# An antibody Fv against a Spirosoma GyrI-like domain

The antibody covers a largely hydrophobic surface of a GyrI-like small molecule binding domain-containing protein from Spirosoma. The heavy chain lies over the target's N-terminus and a helical face, while the light chain reaches from that helical region onto a neighboring strand and loop.

Target sequence: MYIERDKYDQLPFAIQTGALQLWGTLLASYQQANELHQLYQFNDFLAELHYNQQQQVVGISTFPVLIN

Starting Fv: VH: EVQLLESGGGLVQPGGSLRLTCATSGFTSFLYLMSWVRQAPGKGLEWVSSYLIHGSRTYYADSVKGRFTISRDNSKSTLSLHMNSLRAEDSALYFCAKYEWAPRTPAFVYSWGQGTLVTVSS VL: DIQMTQSPSTLSASVGDRVTITCRASQSIYAFLAWYQQKPGKAPKLLIYTTDRLQSGVPSRFSGSGSGTEFTLTISSLQPDDFATYYCQHEGSHFWTFGQGTKVEIK

Backbone model:
Amino acid sequence: MYIERDKYDQLPFAIQTGALQLWGTLLASYQQANELHQLYQFNDFLAELHYNQQQQVVGISTFPVLIN
Amino acid sequence: EVQLLESGGGLVQPGGSLRLTCATSGFTSFLYLMSWVRQAPGKGLEWVSSYLIHGSRTYYADSVKGRFTISRDNSKSTLSLHMNSLRAEDSALYFCAKYEWAPRTPAFVYSWGQGTLVTVSS
Amino acid sequence: DIQMTQSPSTLSASVGDRVTITCRASQSIYAFLAWYQQKPGKAPKLLIYTTDRLQSGVPSRFSGSGSGTEFTLTISSLQPDDFATYYCQHEGSHFWTFGQGTKVEIK
Repeated sequence: MYIERDKYDQLPFAIQTGALQLWGTLLASYQQANELHQLYQFNDFLAELHYNQQQQVVGISTFPVLIN
Repeated sequence: EVQLLESGGGLVQPGGSLRLTCATSGFTSFLYLMSWVRQAPGKGLEWVSSYLIHGSRTYYADSVKGRFTISRDNSKSTLSLHMNSLRAEDSALYFCAKYEWAPRTPAFVYSWGQGTLVTVSS
Repeated sequence: DIQMTQSPSTLSASVGDRVTITCRASQSIYAFLAWYQQKPGKAPKLLIYTTDRLQSGVPSRFSGSGSGTEFTLTISSLQPDDFATYYCQHEGSHFWTFGQGTKVEIK
């Protein structure tokens, strides 16, 4: 499923996370300040999920892919 | 456009069961979120349960966890809330809500039904 | 779990007034907060999602702001159609949490 980053950023949060789970590629999982983060590639951009210590998704940030 | 129609409410004794149904004018294979939200007479909105398609993820408020089950019948374009071990504090108007996105639309689409009334009383 | 607290609980105002409603989250919810309007006997209507994004068909007199734990809904010039109850809602990916509501009444 293709969606441009600027349109993706306008989706409701639950739909953003669902889209990553369906069509994103998990690249990495890591801890920052004792909170889990997951980095996905989604189409032509990256998305990072932020979890709190109760493992609830509390944030998402998107970044353009620096190609080549 | 999508219209939601809730049904299955009624009067039930404590400890009883009900099945609420939310019919849509169309389910798609697109990404969507569906939720049940309830409102006791004269009170605020309270989230009950959500269904996130394609992740087979279901979520419940702590107050209903273990007693309520949300499910979807893809062949019938319906969302159901199976309610067991009902209590007086479950009495409320129950709304169904749907939020969805499809490719090539400029924004997401949402809708809420008019609600179905559940009364739990001896 | 995340709790949402609105203030004030009730607000009396006149047509033309600037109205501000505040919502506080018990922990950071980043920008993931929505505002709903509800009139008696009706389903809630989405006004604003993701803090400041106006839903299609909602008048531009409605606006939202904030981040983290503190958010506001502003009606720049109250109209007769705006007398209603307003709810903030954390747009969780796993769960939703509503504030207790703010009733806006005619003075």

All structures here are computed, and every effect on binding is a judgment drawn from a predicted interface, with nothing measured. Numbering is sequential along each chain, without an antibody scheme. Each mutant is compared with the parent sequence, the best design up to that point.

## Light-chain CDR1 and the target's strand

Heavy-chain P103W with light-chain F32L and R53N is predicted to bind worse, and the parent stays. In the parent, heavy-chain Pro103 rests on target Met1, light-chain Phe32 covers target Phe13, Gly59 and Ile60, and light-chain Arg53 hydrogen-bonds to the target's Asp9 backbone. The mutant cannot be placed reliably, so lost packing, lost reach and added bulk are all possible causes.

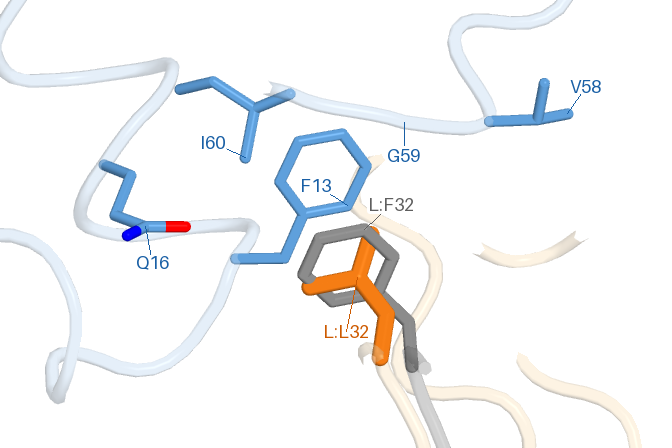
Light-chain F32L near target Phe13, Gly59 and Ile60, with the old side chain gray, the new one orange and target residues blue. In every panel, a dashed line is a polar contact in that particular model; the discussion ignores those that don't recur across predictions.

Light-chain A31K, F32Y, R53K and S93V give a predicted gain and become the parent. Tyr32 still covers target Phe13 and Gly59 and adds a hydrogen bond to the Ile60 backbone, while Val93 offers a nonpolar surface to the same target Phe13, Thr17 and Val57 that serine met. Lys53 gives up the bond to target Asp9, and Lys31 makes no lasting contact. The pose also shifts, trading some light-chain contacts for packing of heavy-chain Trp101 on the helical face, so no single mutation earns the credit.

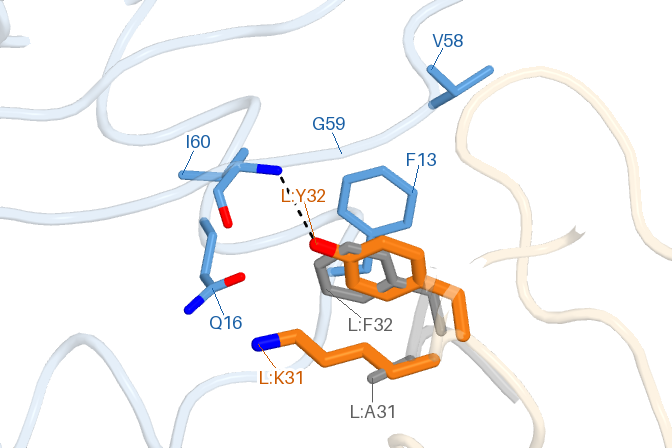
Light-chain F32Y and A31K with target Phe13, Gly59 and Ile60.

Predicted affinity is far lower with heavy-chain P103W plus light-chain Y32G and E91Q, which are discarded. No dependable complex emerges. Glycine removes both the ring and the hydroxyl of light-chain Tyr32, and tryptophan may crowd target Met1 and Trp23, where the heavy-chain proline now sits.

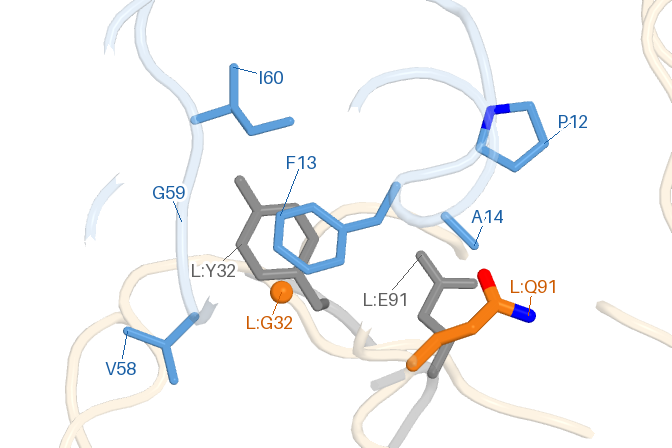
Light-chain Y32G and E91Q beside target Phe13, Gly59 and Ile60.

Heavy-chain P106D and F108L with light-chain Y32D and K53R bring a large predicted loss and are dropped. The pose is uncertain, but aspartate at light-chain 32 would put a charge against target Phe13, where shedding its water is costly. Heavy-chain 108 also loses the ring that lay on target Pro12.

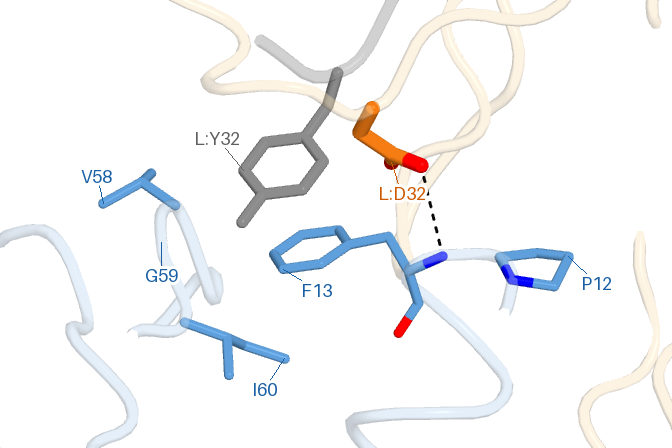
Light-chain Y32D near target Phe13, Gly59 and Ile60.

Combining heavy-chain L31Y and P103W with light-chain Y32F and F95H is predicted to destabilize the complex severely, so the parent stands. Phenylalanine at light-chain 32 packed in the starting design and seems unlikely to explain the loss of a defined pose alone. Suspicion falls on the larger heavy-chain residues: Tyr31 replaces a leucine lying against target Ile15, Gly18 and Ala19, and Trp103 recurs.

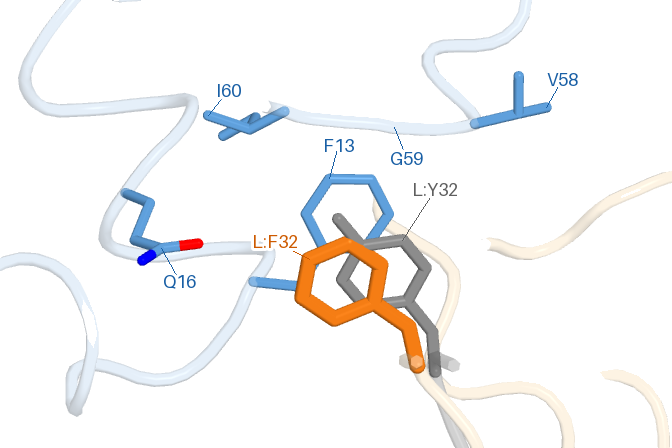
Light-chain Y32F alongside target Phe13, Gly59 and Ile60.

With heavy-chain F30L and light-chain Y32E, predicted binding is greatly reduced, and neither is kept. Heavy-chain 30 loses the ring that met target Trp23, and light-chain 32 again presents a carboxylate to target Phe13. Without a trustworthy pose, the two effects cannot be separated here.

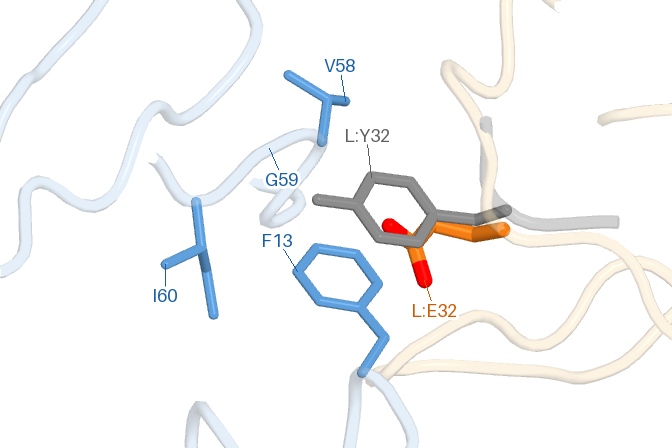
Light-chain Y32E facing target Phe13, Gly59 and Ile60.

## The helical face and its borders

Heavy-chain F30S and L33Q with light-chain Y30I and V93I are predicted to bind far worse and are set aside. The Fv finds no settled position. Both heavy-chain mutations replace hydrophobic residues with polar ones, near target Trp23 and Ala14, while light-chain 30 loses its ring against target His50 and Val58.

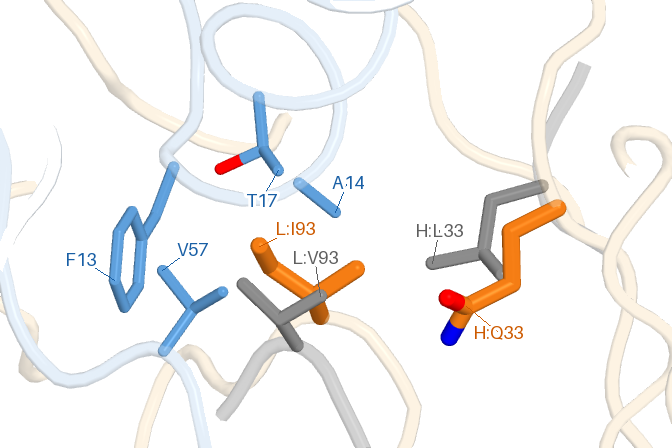
Light-chain V93I and heavy-chain L33Q, overlaid on the parent pose near target Phe13, Ala14, Thr17 and Val57.

A large predicted loss also rules out heavy-chain L52S, R57H and F108L with light-chain Y49A. In the parent, heavy-chain Phe108 and the light-chain framework residue Tyr49 both lie on target Pro12, and the tyrosine hydrogen-bonds to the target's Gln10 backbone. Proline packs well against aromatic rings, so removing both may explain the unresolved pose.

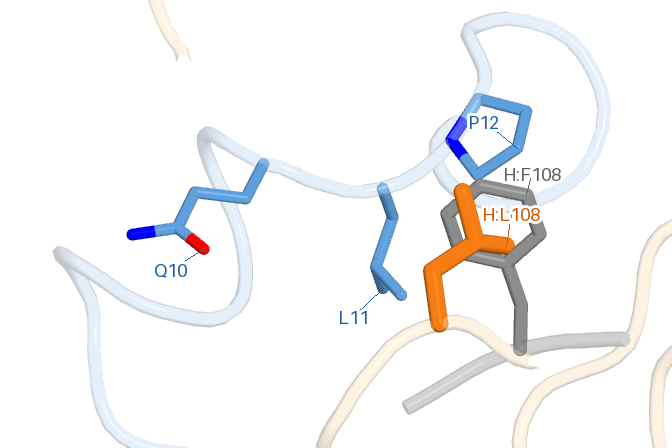
Heavy-chain F108L next to target Gln10, Leu11 and Pro12.

Heavy-chain L52H and light-chain E91L sharply lower predicted affinity, leaving the parent in place. Heavy-chain Leu52 has no persistent target contact and light-chain Glu91 only grazes target Phe13, so the contacts do not explain why no reliable complex forms.

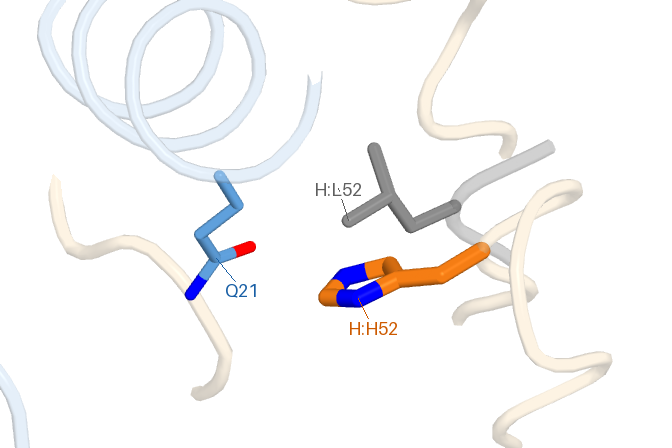
Heavy-chain L52H, superimposed on the parent pose near target Gln21.

Heavy-chain G55R with light-chain Y30R is predicted to stabilize the complex, and both are carried forward. Heavy-chain Arg55 packs against and hydrogen-bonds to target Gln21, where glycine offered nothing, and neighboring His54 now engages target Gly18 and Gln21. Light-chain Arg30 keeps the tyrosine's packing on target His50 and Val58, extends it to Gly59 and hydrogen-bonds to His50. A long aliphatic stem with a polar tip seems to suit both borders, though their shares are unknown.

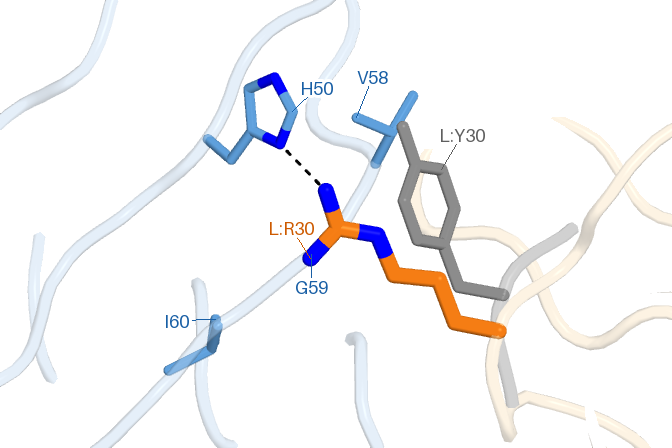
Light-chain Y30R with target His50, Val58 and Gly59.

Predicted binding is reduced by heavy-chain L31F with light-chain R30K, Y49H and V93P, and the parent is retained. Heavy-chain Phe31 picks up target Ala14 but leaves Ala19 and Trp23. On the light chain, Lys30 keeps the bond to target His50 without arginine's packing, and His49 loses the bond to the target's Gln10 backbone. These losses probably outweigh small additions, such as light-chain Pro93 reaching target Ala14.

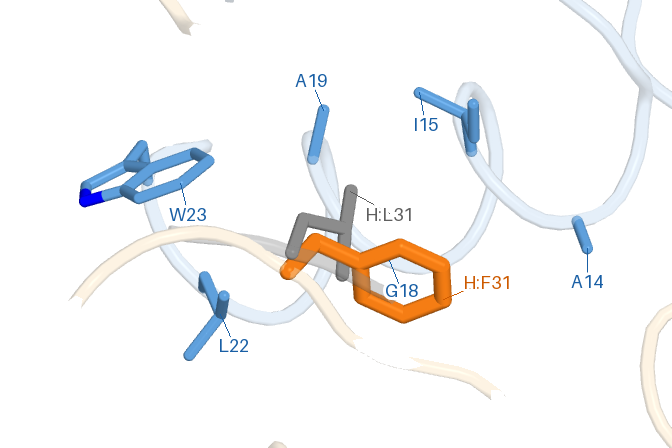
Heavy-chain L31F against target Ala14, Ile15, Gly18, Ala19 and Trp23.

## The CDR3 loops and the target's N-terminal region

Heavy-chain Y99L with light-chain R30Y and E91Y is predicted to bind much worse and goes no further. Heavy-chain 99 loses its ring against target Pro12 and Ile15, and light-chain 30 returns to a residue that packed without bonding to target His50. Tyrosine at light-chain 91 might crowd target Phe13, but the placement is too uncertain to tell.

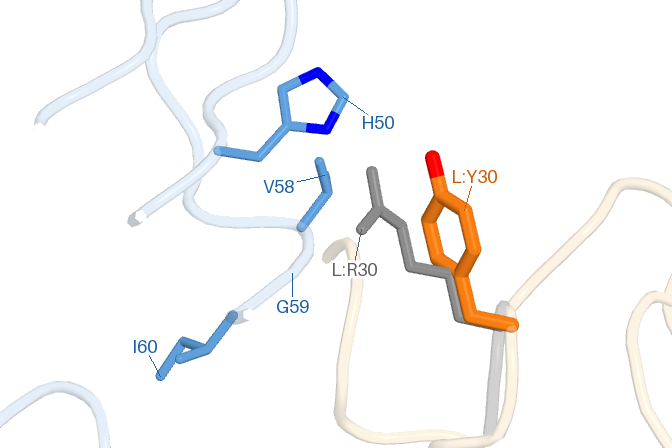
Light-chain R30Y, laid onto the parent pose beside target His50, Val58 and Gly59.

For heavy-chain P103L with light-chain Y49D and F95S, the predicted loss is large, and the parent stays. No convincing pose remains. Aspartate is probably too short and polar to replace light-chain Tyr49 over target Gln10 and Pro12, and removing the heavy-chain proline may loosen the loop at target Met1 and Trp23.

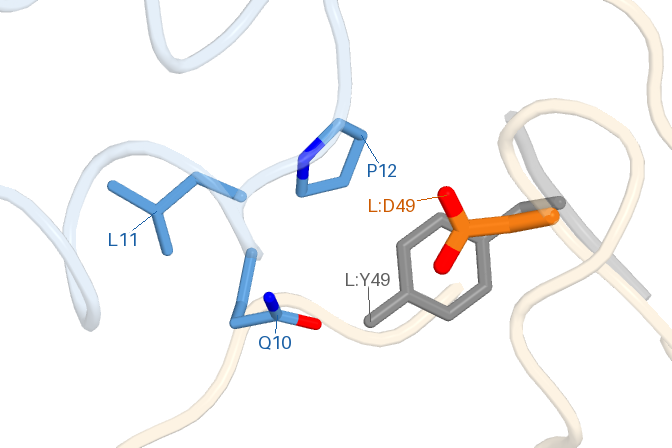
Light-chain Y49D, overlaid on the parent pose near target Gln10, Leu11 and Pro12.

Heavy-chain W101Y and P103I with light-chain D52S make predicted affinity far lower and are rejected. Heavy-chain Trp101 sits among target Ile3, Leu11, Ile15 and Trp23, a nonpolar setting that may disfavor a hydroxyl. Heavy-chain Pro103 is replaced yet again, however, and the ill-defined complex cannot distinguish these explanations.

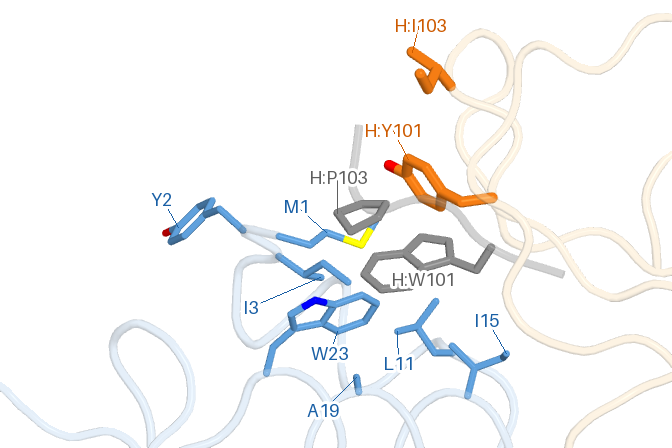
Heavy-chain W101Y and P103I near target Met1, Ile3, Leu11, Ile15 and Trp23.

Heavy-chain Y32W and Y99N with light-chain G92D are predicted to be strongly destabilizing and are not kept. The binding mode is unresolved. Asparagine would cover target Pro12 and Ile15 less well than heavy-chain Tyr99, while the other mutations add bulk near target Ile15 and charge near Phe13.

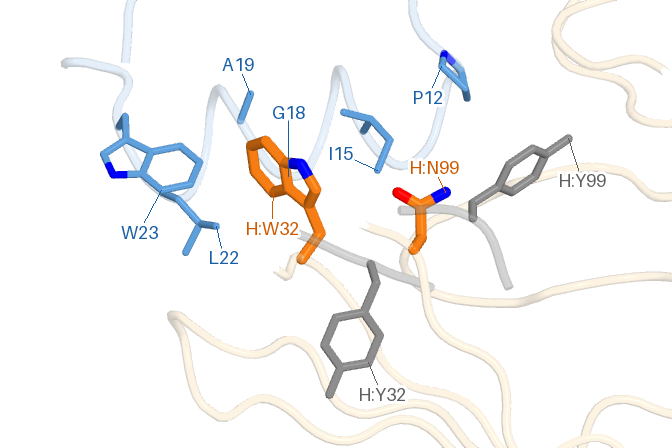
Heavy-chain Y32W and Y99N beside target Pro12 and Ile15.

Predicted binding is improved by heavy-chain F30L, R57K and W101F, which form the new parent. Phe101 keeps the tryptophan's hydrophobic partners and adds target Met1, suggesting that a smaller, wholly nonpolar ring fits well, although heavy-chain Pro103 leaves target Trp23. Leu30 only brushes target Leu22 and Trp23, and position 57 has no steady contact before or after. Since F30L is tolerated here, light-chain Y32E is the likelier cause of their earlier joint loss.

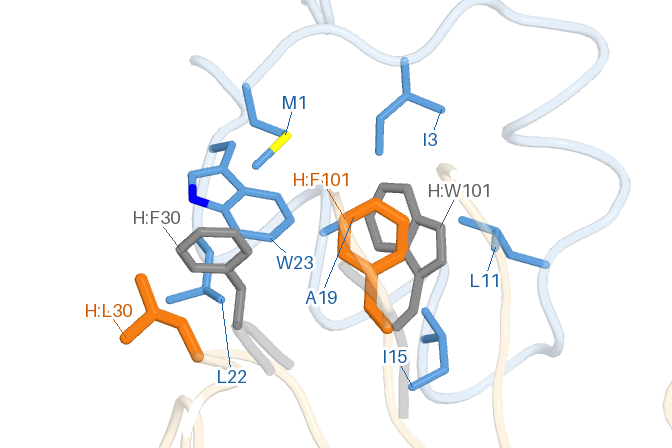
Heavy-chain W101F and F30L with target Met1, Ile3, Leu11, Ile15, Leu22 and Trp23.

Heavy-chain L30V with light-chain H94Y and F95N leaves predicted binding essentially unchanged, so the parent stands. Light-chain Tyr94 reproduces histidine's packing on target Gln56 and Val57 and its bond to the Val57 backbone. Heavy-chain Val30 settles against target Trp23, while light-chain Asn95 gives up only a glancing contact with target Gln56.

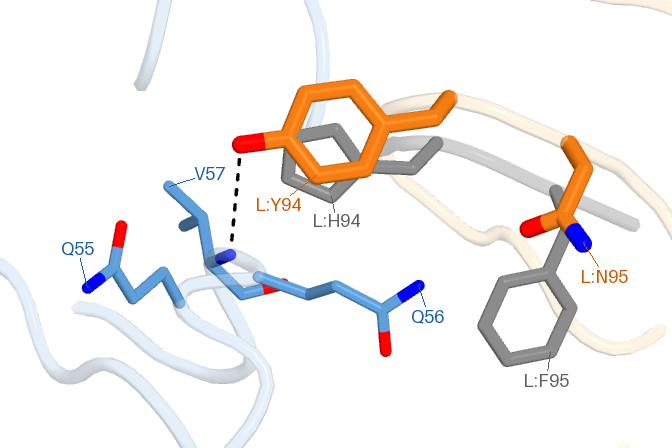
Light-chain H94Y and F95N near target Gln56 and Val57.

Heavy-chain E100I, A102D and A107S yield a predicted gain and are kept. Their own contacts do not explain it: Ile100 and Asp102 have no steady target partner, and Ser107 skims target Leu11 as alanine did. Elsewhere on the heavy chain, the Thr105 backbone now hydrogen-bonds to target Lys7, Pro106 meets target Ile3 and Leu33 meets target Ala14. The mutations may act by adjusting the CDR3 loop.

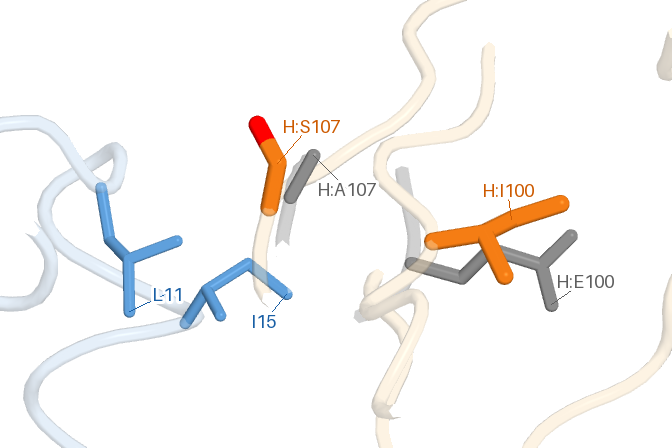
Heavy-chain A107S and E100I near target Leu11 and Ile15.

## The whole interface

That mutant is the best design overall, with a confidently modelled interface and far better predicted binding than the starting Fv.

Final Fv: VH: EVQLLESGGGLVQPGGSLRLTCATSGFTSLLYLMSWVRQAPGKGLEWVSSYLIHRSKTYYADSVKGRFTISRDNSKSTLSLHMNSLRAEDSALYFCAKYIFDPRTPSFVYSWGQGTLVTVSS VL: DIQMTQSPSTLSASVGDRVTITCRASQSIRKYLAWYQQKPGKAPKLLIYTTDKLQSGVPSRFSGSGSGTEFTLTISSLQPDDFATYYCQHEGVHFWTFGQGTKVEIK

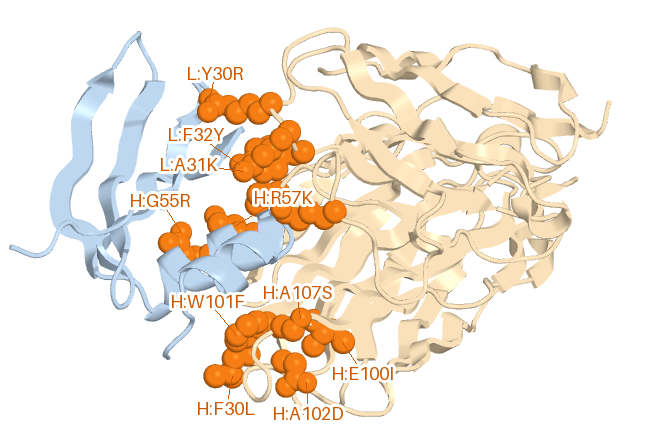
The final complex, with the target pale blue, the Fv pale orange and side chains that differ from the start as orange spheres.

The predictions favor nonpolar cover for the target's N-terminus and helical face. Heavy-chain Phe101 lies among target Met1, Ile3, Leu11, Ile15 and Trp23, heavy-chain Leu31 follows the helix, and heavy-chain Tyr99 and Phe108 set rings against target Pro12. On the light chain, Tyr32 and Val93 cover target Phe13.

Around this core they favor side chains that both pack and hydrogen-bond. Light-chain Tyr32, Tyr49 and His94 reach the target backbone at Ile60, Gln10 and Val57, respectively, and tyrosine appears equally suitable at 94. Heavy-chain His54 and Arg55 meet target Gln21. Light-chain Arg30 lies along target His50, Val58 and Gly59 and, in the final model, forms a salt bridge with target Glu35.

They argue against small or acidic residues at light-chain 32, replacing heavy-chain Pro103 or light-chain Glu91, enlarging heavy-chain Leu31, and removing the aromatic rings around target Pro12. Each of those changes came with others, so these cautions are inferences from recurring patterns.